The target is a bacterial endonuclease.

Target sequence: MVYWVYILFSVNAQKRYIGQTDDLDRRVREHNDPSHNTMKFTSKHPGPWVLVYSEQYETRSEAMRRERWFKSGRGRAWLDAQGIGRASPPGAD

Starting nanobody binder, numbered sequentially along the chain: QGQLVESGGGLVQPGGSLRLSCADAGDTFSTDSMAWYRQAPGKERELVARIFSVGFAYYADFVKGRFTISRDNAKSTLYLQMNSLKPEDTAMYYCARFTISRSSGSRQYWGQGTRVTVSA

The predicted pose of the binder on its target:
Amino acid sequence: MVYWVYILFSVNAQKRYIGQTDDLDRRVREHNDPSHNTMKFTSKHPGPWVLVYSEQYETRSEAMRRERWFKSGRGRAWLDAQGIGRASPPGAD
Amino acid sequence: QGQLVESGGGLVQPGGSLRLSCADAGDTFSTDSMAWYRQAPGKERELVARIFSVGFAYYADFVKGRFTISRDNAKSTLYLQMNSLKPEDTAMYYCARFTISRSSGSRQYWGQGTRVTVSA
Repeated sequence: MVYWVYILFSVNAQKRYIGQTDDLDRRVREHNDPSHNTMKFTSKHPGPWVLVYSEQYETRSEAMRRERWFKSGRGRAWLDAQGIGRASPPGAD
Repeated sequence: QGQLVESGGGLVQPGGSLRLSCADAGDTFSTDSMAWYRQAPGKERELVARIFSVGFAYYADFVKGRFTISRDNAKSTLYLQMNSLKPEDTAMYYCARFTISRSSGSRQYWGQGTRVTVSA
């Protein structure tokens, strides 16, 4: 069994979403289906939601710990520094 | 496992330009984003720019409009156009490939690097 920590970004919303799942493909489709999206955050902001990062883990506990870290101040700063969940026009700062 | 091969580094005077290339030879995995990182002696490796397969890009704050990341999907090649180079841009520049596999695992792969030296 594999577990995922994943990060979506919406250019239209200019927002990042951090999640955990055991079925990455299905979850990304759910985030992008307005008639079936039950996710509180991504259903309330414009899509499309693009998968911009993921990590795979053998256990749910590992994935949950990593998700928690990404949602912490240090984890979010790391994501920002890696350009994960931000967009810049070509040639712009 | 494909190999990333960087080229285009060299010695250049301040204010000069270089174009780095990264060829992604022999890889069978899909690529979701590619990036350039750099590492100066005694410093940590840091992101320079990242480009996603859907076409949007991110640049580190120190780039300040001087560099442009691009990719040619038909040639499986990533580029970094570096203009207005400064001595502080002196570093080993690395290409990185990130793949998001929804069935076999996600990985980031590194090239061996190309050296850029900006010296008066």

Every structure described here, and every gain, loss or lack of change in binding, is a computational estimate rather than a measurement.

## Variant 1

What do the binder mutations Y58S, R102I and G105N do to the starting design?

Result: Predicted binding is greatly reduced, so the start remains the incumbent, the best design so far. There, binder Tyr58 rests against target Gly83 and Arg86, and binder Arg102 forms a salt bridge with target Asp25. Serine has no ring and isoleucine no charge, but the variant cannot be placed reliably, and the effects cannot be separated.

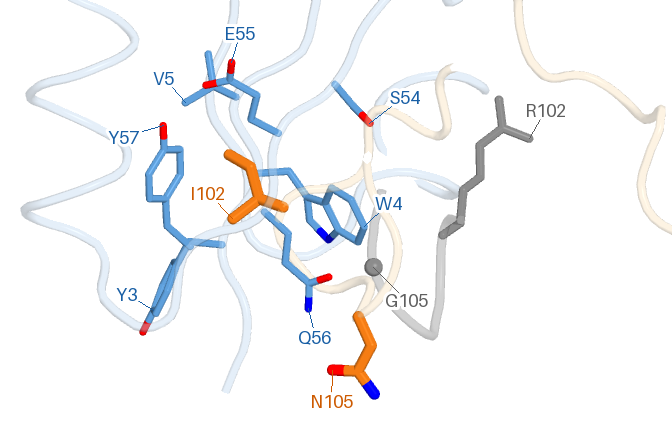
R102I and G105N overlaid on the incumbent's pose near target Trp4 and Gln56, with old side chains gray, new ones orange and target residues blue. In every panel, a dashed line is a polar contact in that particular model; the text goes by what most predictions agree on, which may be fewer bonds.

## Variant 2

How does the incumbent respond to F52N, Y58S and S101W?

Result: The calculation strongly disfavors the set and yields no dependable pose. Small polar groups replace the binder rings that cover target Val52, Gly83 and Arg86, so lost packing is a plausible cause.

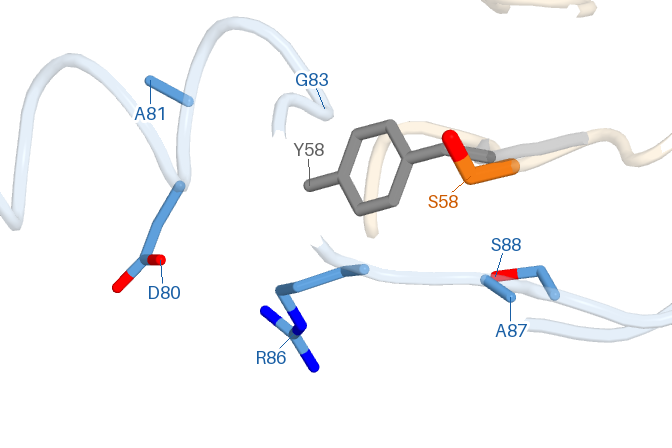
Y58S overlaid near target Asp80, Gly83 and Arg86.

## Variant 3

What happens with R50K, S101F and R102L?

Result: The combination is computed to be highly unfavorable. In the incumbent, Arg50 hydrogen-bonds to the backbone of target Gln82. Lysine keeps the charge but may miss that bond, while leucine cannot form a salt bridge with target Asp25. The new contacts are uncertain.

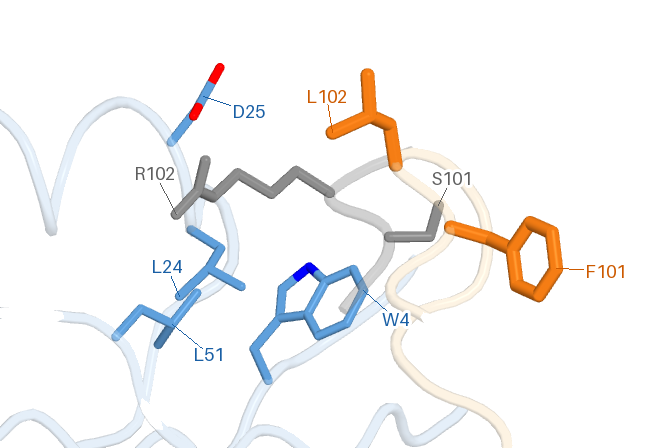
R102L and S101F overlaid near target Trp4, Leu24 and Asp25.

## Variant 4

Does F56Y alone make a difference?

Result: Predicted binding is essentially unchanged, and the binder keeps Phe56. Tyrosine still lies against target Phe9 and Val11, adds a hydrogen bond to the backbone of target Arg86 and loses contact with target Val52. The gain and loss may offset each other.

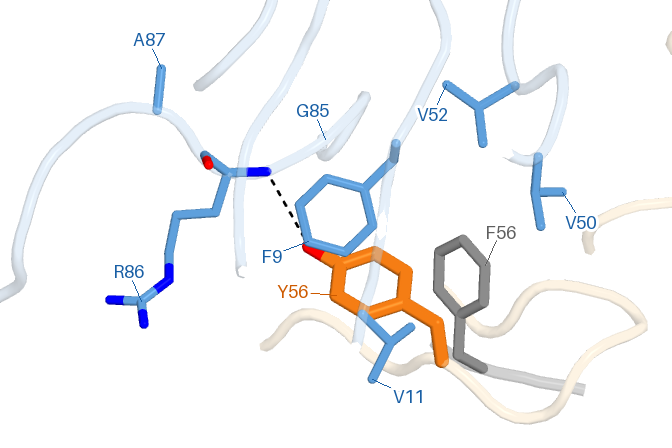
F56Y with target Phe9, Val11, Val52 and Arg86.

## Variant 5

How do A57F, S101M and R102I fare together?

Result: The set is computed to be about neutral and is not kept. Binder Phe57 makes a backbone hydrogen bond with target Ser88 and touches target Pro90. Binder Ile102 stays against target Leu24 and Asp25 without a salt bridge. That bridge seems dispensable here, although the added contacts could mask its loss.

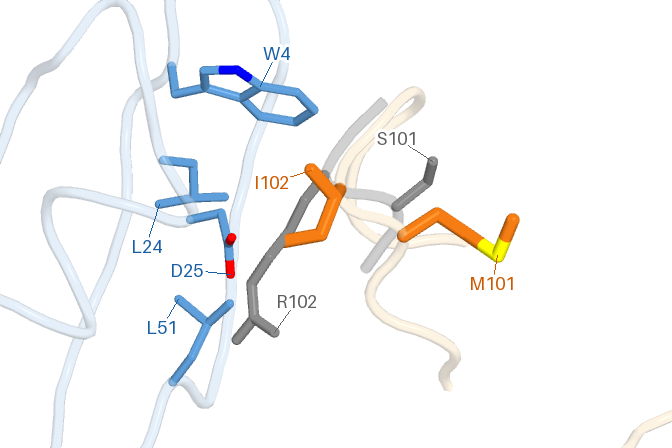
R102I and S101M with target Trp4, Leu24 and Asp25.

## Variant 6

What is the effect of D32N, I100V and S106P?

Result: Predicted binding is reduced. Of these binder positions, only Ile100 is firmly engaged in the incumbent, against target Leu51 and Val52. The shorter valine may fill that hydrophobic site less well, and proline may distort the loop, but there is no trustworthy pose to check.

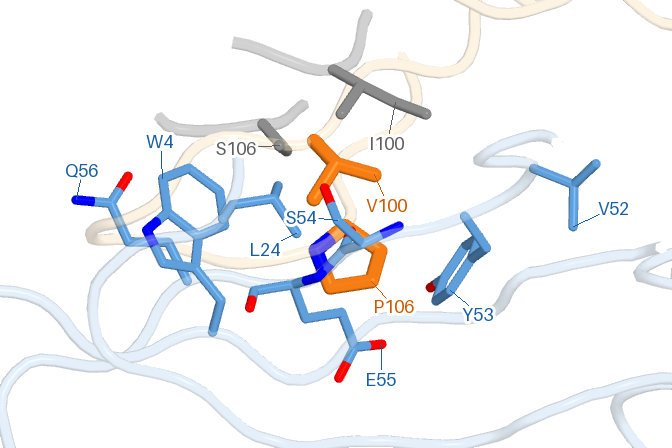
I100V and S106P overlaid near target Val52, Tyr53 and Ser54.

## Variant 7

Where do F52H, Y58D and Y59L leave the design?

Result: They are heavily disfavored by the calculation, with no settled binding geometry. Histidine is a more polar partner for target Val52, and aspartate puts a short, charged group where the binder's Tyr58 ring sits. Either could weaken the packing.

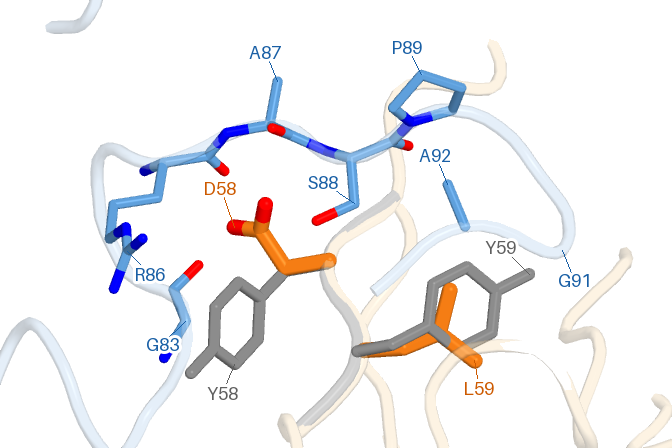
Y58D and Y59L overlaid near target Gly83, Arg86 and Ser88.

## Variant 8

What does Y58N do by itself?

Result: Predicted binding is sharply reduced. Although the new contacts are unresolved, this mutation isolates binder Tyr58 as important. Asparagine probably cannot replace a broad ring lying over target Gly83 and Arg86. Loss of that ring could also account for the earlier serine and aspartate variants.

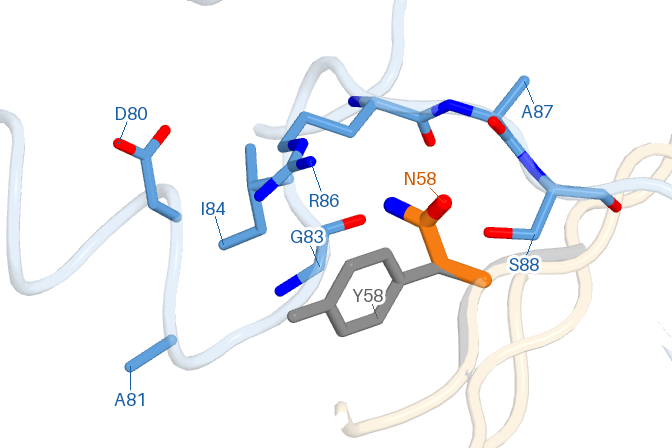
Y58N overlaid near target Asp80, Gly83 and Arg86.

## Variant 9

How does a variant with R50N, Y58W and F98I compare?

Result: It is computed to be unfavorable, and its placement is uncertain. Binder position 58 stays aromatic but grows, Asn50 may be too short to reach target Gln82, and Ile98 removes a ring that meets target Tyr53. Any of these may contribute.

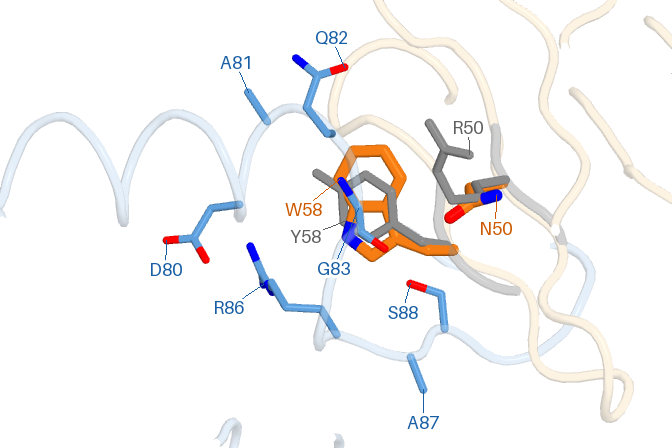
Y58W and R50N overlaid near target Gln82, Gly83 and Arg86.

## Variant 10

What follows from R50L alone?

Result: The calculation strongly disfavors it and finds no reliable pose. A leucine side chain cannot donate the hydrogen bond that binder Arg50 makes to the backbone of target Gln82. The lysine and asparagine variants also fit a need for arginine's reach and geometry.

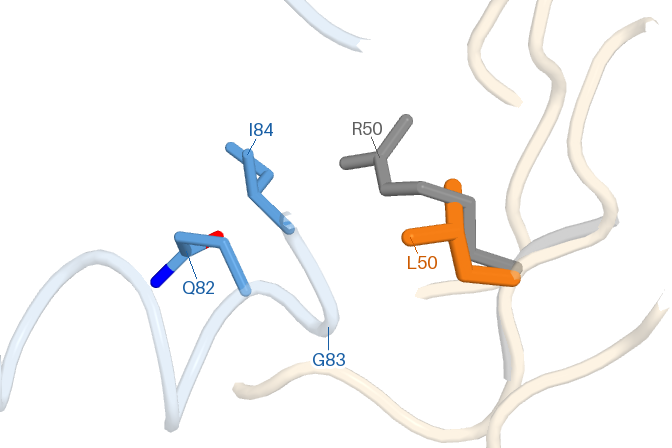
R50L overlaid near target Gln82, Gly83 and Ile84.

## Variant 11

How does G105P, in the binder's CDR3 loop, affect the prediction?

Result: Predicted binding is greatly improved, and this variant becomes the incumbent. Binder Gly105 only grazes target Trp4 and Gln56, whereas proline packs against both and against target Glu55. Its ring offers a nonpolar surface to the tryptophan and probably stiffens the loop in a suitable shape.

Elsewhere, binder Ser106 and Tyr59 gain backbone hydrogen bonds to target Ser54 and Ser88, respectively, and binder Phe98 reaches target Ile84. Binder Phe56 leaves target Val52, and binder Tyr58 loses its hydrogen bond to the backbone of target Asp80, suggesting that neither contact is essential.

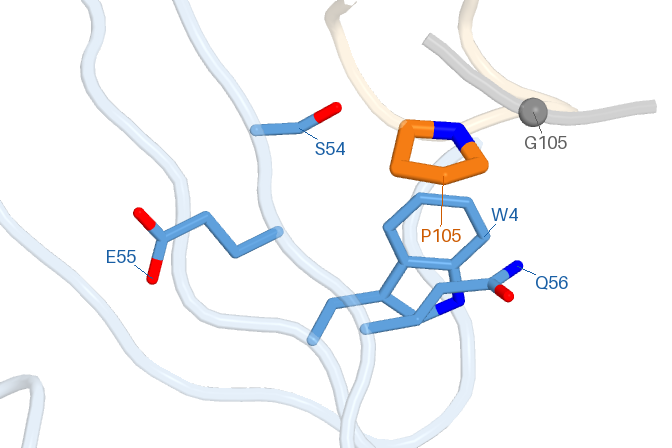
G105P with target Trp4, Glu55 and Gln56, the old binder overlaid on the new pose.

## Variant 12

With Pro105 carried forward in the binder, what do Y58L, S101N and S106Y do?

Result: They are computed to be very unfavorable, leaving the pose undefined. Binder position 58 again loses its ring. In addition, a bulky tyrosine may not fit where binder Ser106 nestles against target Tyr53 and hydrogen-bonds with target Ser54.

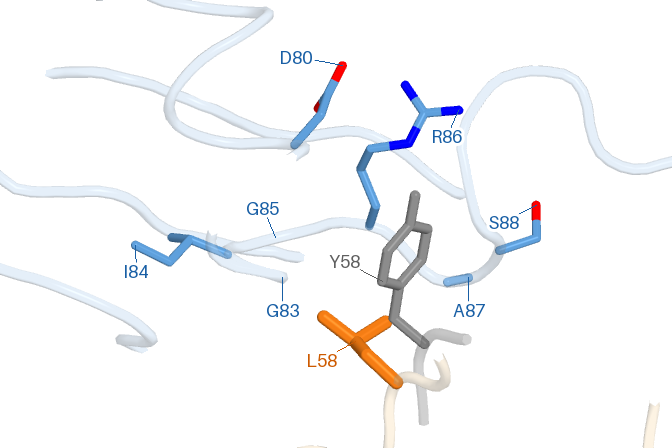
Y58L with target Gly83, Arg86 and Ala87.

## Variant 13

Does Y59L matter on its own?

Result: Predicted binding is about the same, and the incumbent retains Tyr59. Both residues hydrogen-bond to target Ser88 through their own backbone, which probably explains why the side chain can be exchanged.

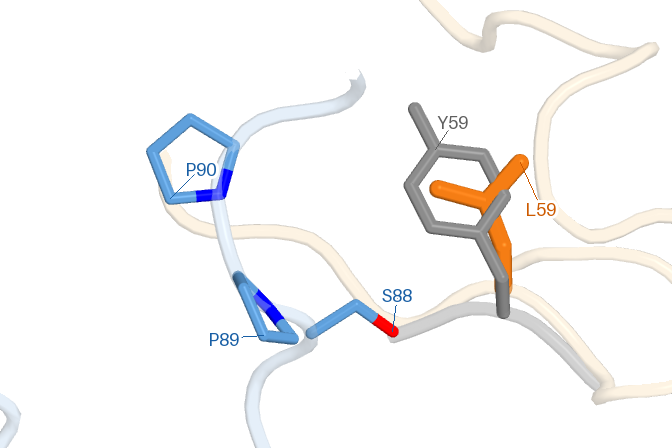
Y59L with target Ser88, Pro89 and Pro90.

## Variant 14

What comes of S101G?

Result: The mutation is disfavored by the calculation. Serine and glycine both merely brush target Leu24, Leu51 and Ser54, so the contacts do not explain the drop. Glycine may make the binder's CDR3 too flexible.

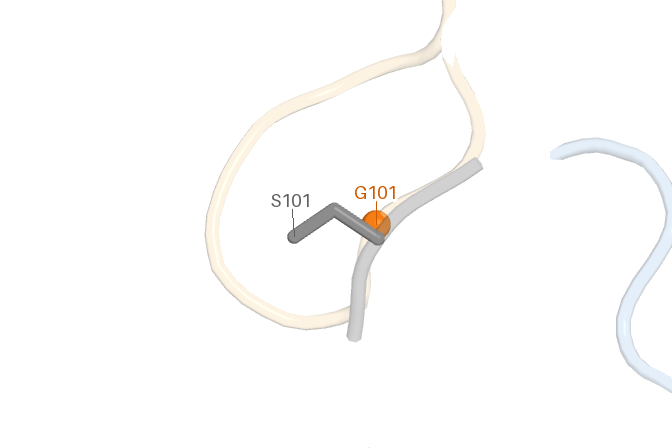
S101G, with no target residue near enough to be drawn.

## Variant 15

How does the incumbent take R50S, R102M and S104F?

Result: Predicted binding is much reduced, and no clear pose emerges. The binder gives up the arginines that bond to target Gln82 and Asp25, while adding bulk near target Trp4. Given R50L, losing binder Arg50 could be enough, though this variant does not isolate it.

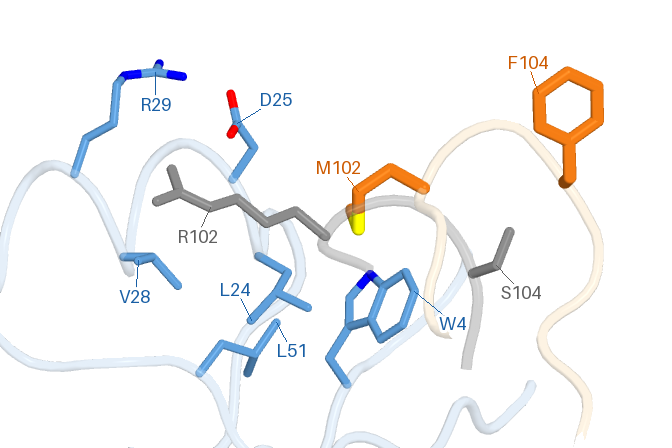
R102M and S104F overlaid near target Trp4, Asp25 and Val28.

## Variant 16

What do F56N, F98R and S106A produce?

Result: The set is computed to be strongly unfavorable, with uncertain new contacts. Polar or charged groups replace binder rings at two largely hydrophobic target patches, one around Phe9 and Val11 and the other at Tyr53 and Ile84. Alanine also lacks the hydroxyl that bonds to the backbone of target Ser54. All three could carry a cost.

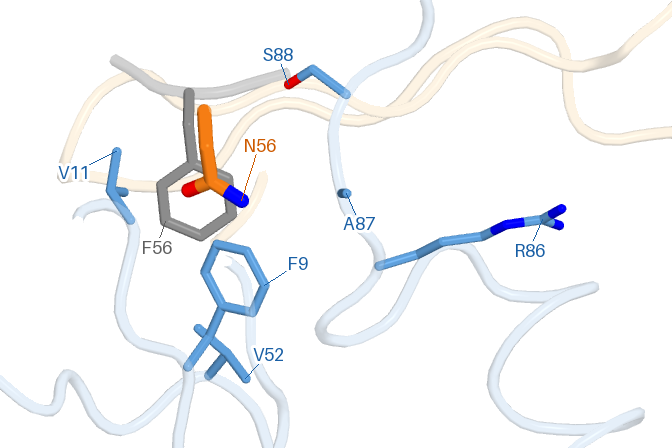
F56N with target Phe9, Val11 and Ala87.

## Variant 17

What happens with F52M, F98M and R102H?

Result: The calculation strongly favors them, and all three join G105P in a new incumbent. Binder Met52 keeps the contact with target Val52, and binder Met98 keeps those with target Tyr53 and Ile84. Binder His102 replaces the salt bridge to target Asp25 with a hydrogen bond, stays against target Val28 and adds target Leu51. Binder Leu47 also gains contact with target Ala81.

Flexible methionines may follow these nonpolar surfaces more closely, and histidine may combine polar bonding with compact packing. None of the three is tested alone, so the credit belongs to the set.

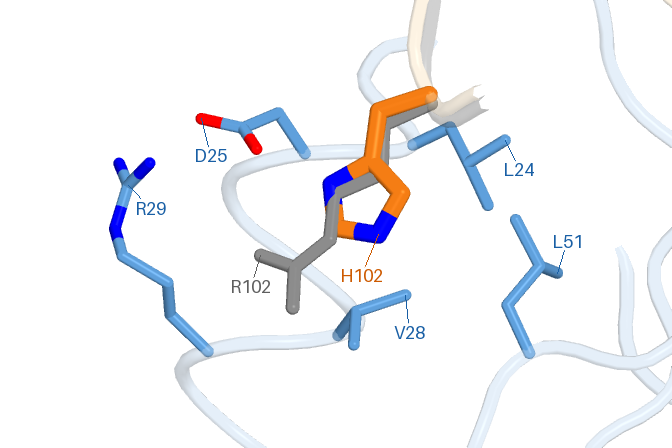
R102H with target Asp25, Val28 and Leu51.

## Variant 18

How does M52Y compare with this incumbent?

Result: It is computed to be roughly neutral, so the binder keeps Met52. Tyrosine preserves the packing against target Val52 and adds hydrogen bonds to the backbone of target Gly83 and Gly85. These may only repay the cost of taking its hydroxyl out of water.

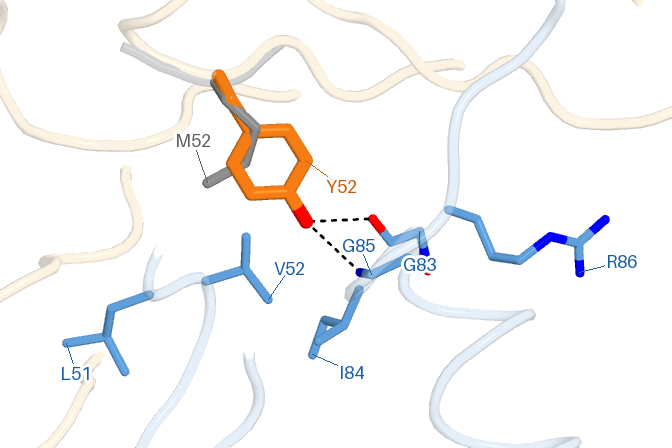
M52Y with target Val52, Gly83 and Gly85.

## Variant 19

What is the effect of Y58F, I100P and H102R?

Result: Predicted binding is greatly reduced, and the incumbent stands. Binder Phe58 touches target Gly83 but loses tyrosine's contacts with target Arg86 and Ala87, while binder Ala57 and Tyr59 lose their backbone bonds to target Ser88. Binder Pro100 still meets target Leu51 and Val52, and binder Arg102 restores the salt bridge to target Asp25. A looser hold on the target loop around Ser88 may explain the drop, but no single mutation can be blamed.

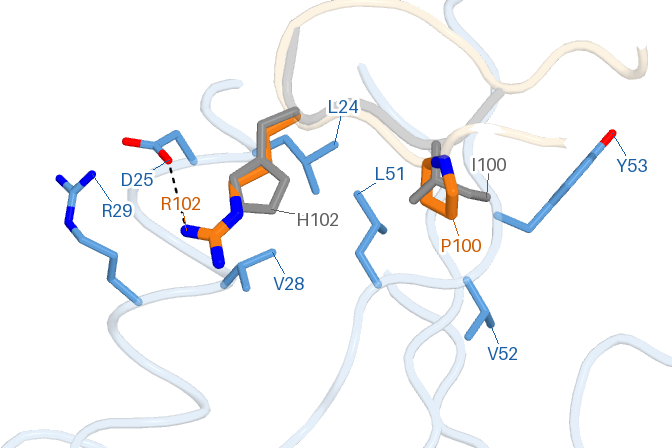
H102R and I100P with target Asp25, Val28, Leu51 and Val52.

## What the target wants

The best design overall is variant 17, which differs from the start by F52M, F98M, R102H and G105P and has far better predicted binding.

Final sequence: QGQLVESGGGLVQPGGSLRLSCADAGDTFSTDSMAWYRQAPGKERELVARIMSVGFAYYADFVKGRFTISRDNAKSTLYLQMNSLKPEDTAMYYCARMTISHSSPSRQYWGQGTRVTVSA

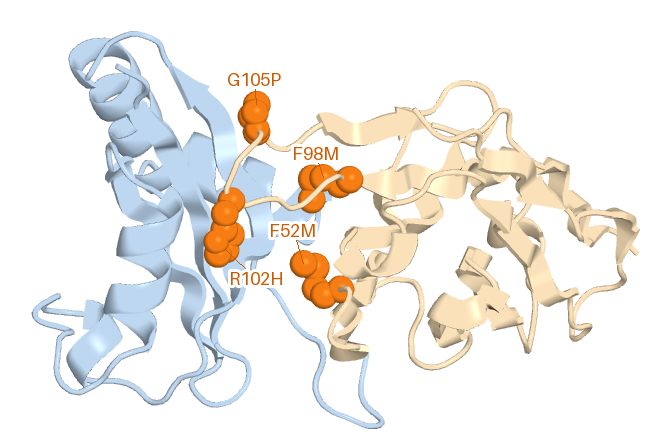
The whole final complex, with the target pale blue, the binder pale orange and side chains that differ from the start as orange spheres.

In the binder's CDR2, the predictions favor Arg50 bonding to the backbone of target Gln82, and Tyr58 covering target Gly83, Arg86 and Ala87. Every variant replacing either is disfavored. Binder position 52 takes methionine or tyrosine against target Val52, and position 56 takes phenylalanine or tyrosine against target Val11. Binder positions 57 and 59 hold target Ser88 through their backbones, while framework Tyr37 and Leu47, never varied, meet target Gln82.

In CDR3, the predictions favor binder Pro105 against target Trp4, the clearest gain from a single mutation. The preferred loop also places hydrophobic Met98 and Ile100 along the target strand from Leu51 to Tyr53, His102 beside target Asp25, and a small Ser106 bonded to target Ser54, though these choices are tested only in combinations.

The calculations argue against glycine at binder position 101 and, less directly, against small polar or charged replacements at the hydrophobic contacts. An extra hydrogen bond alone does not ensure better predicted binding.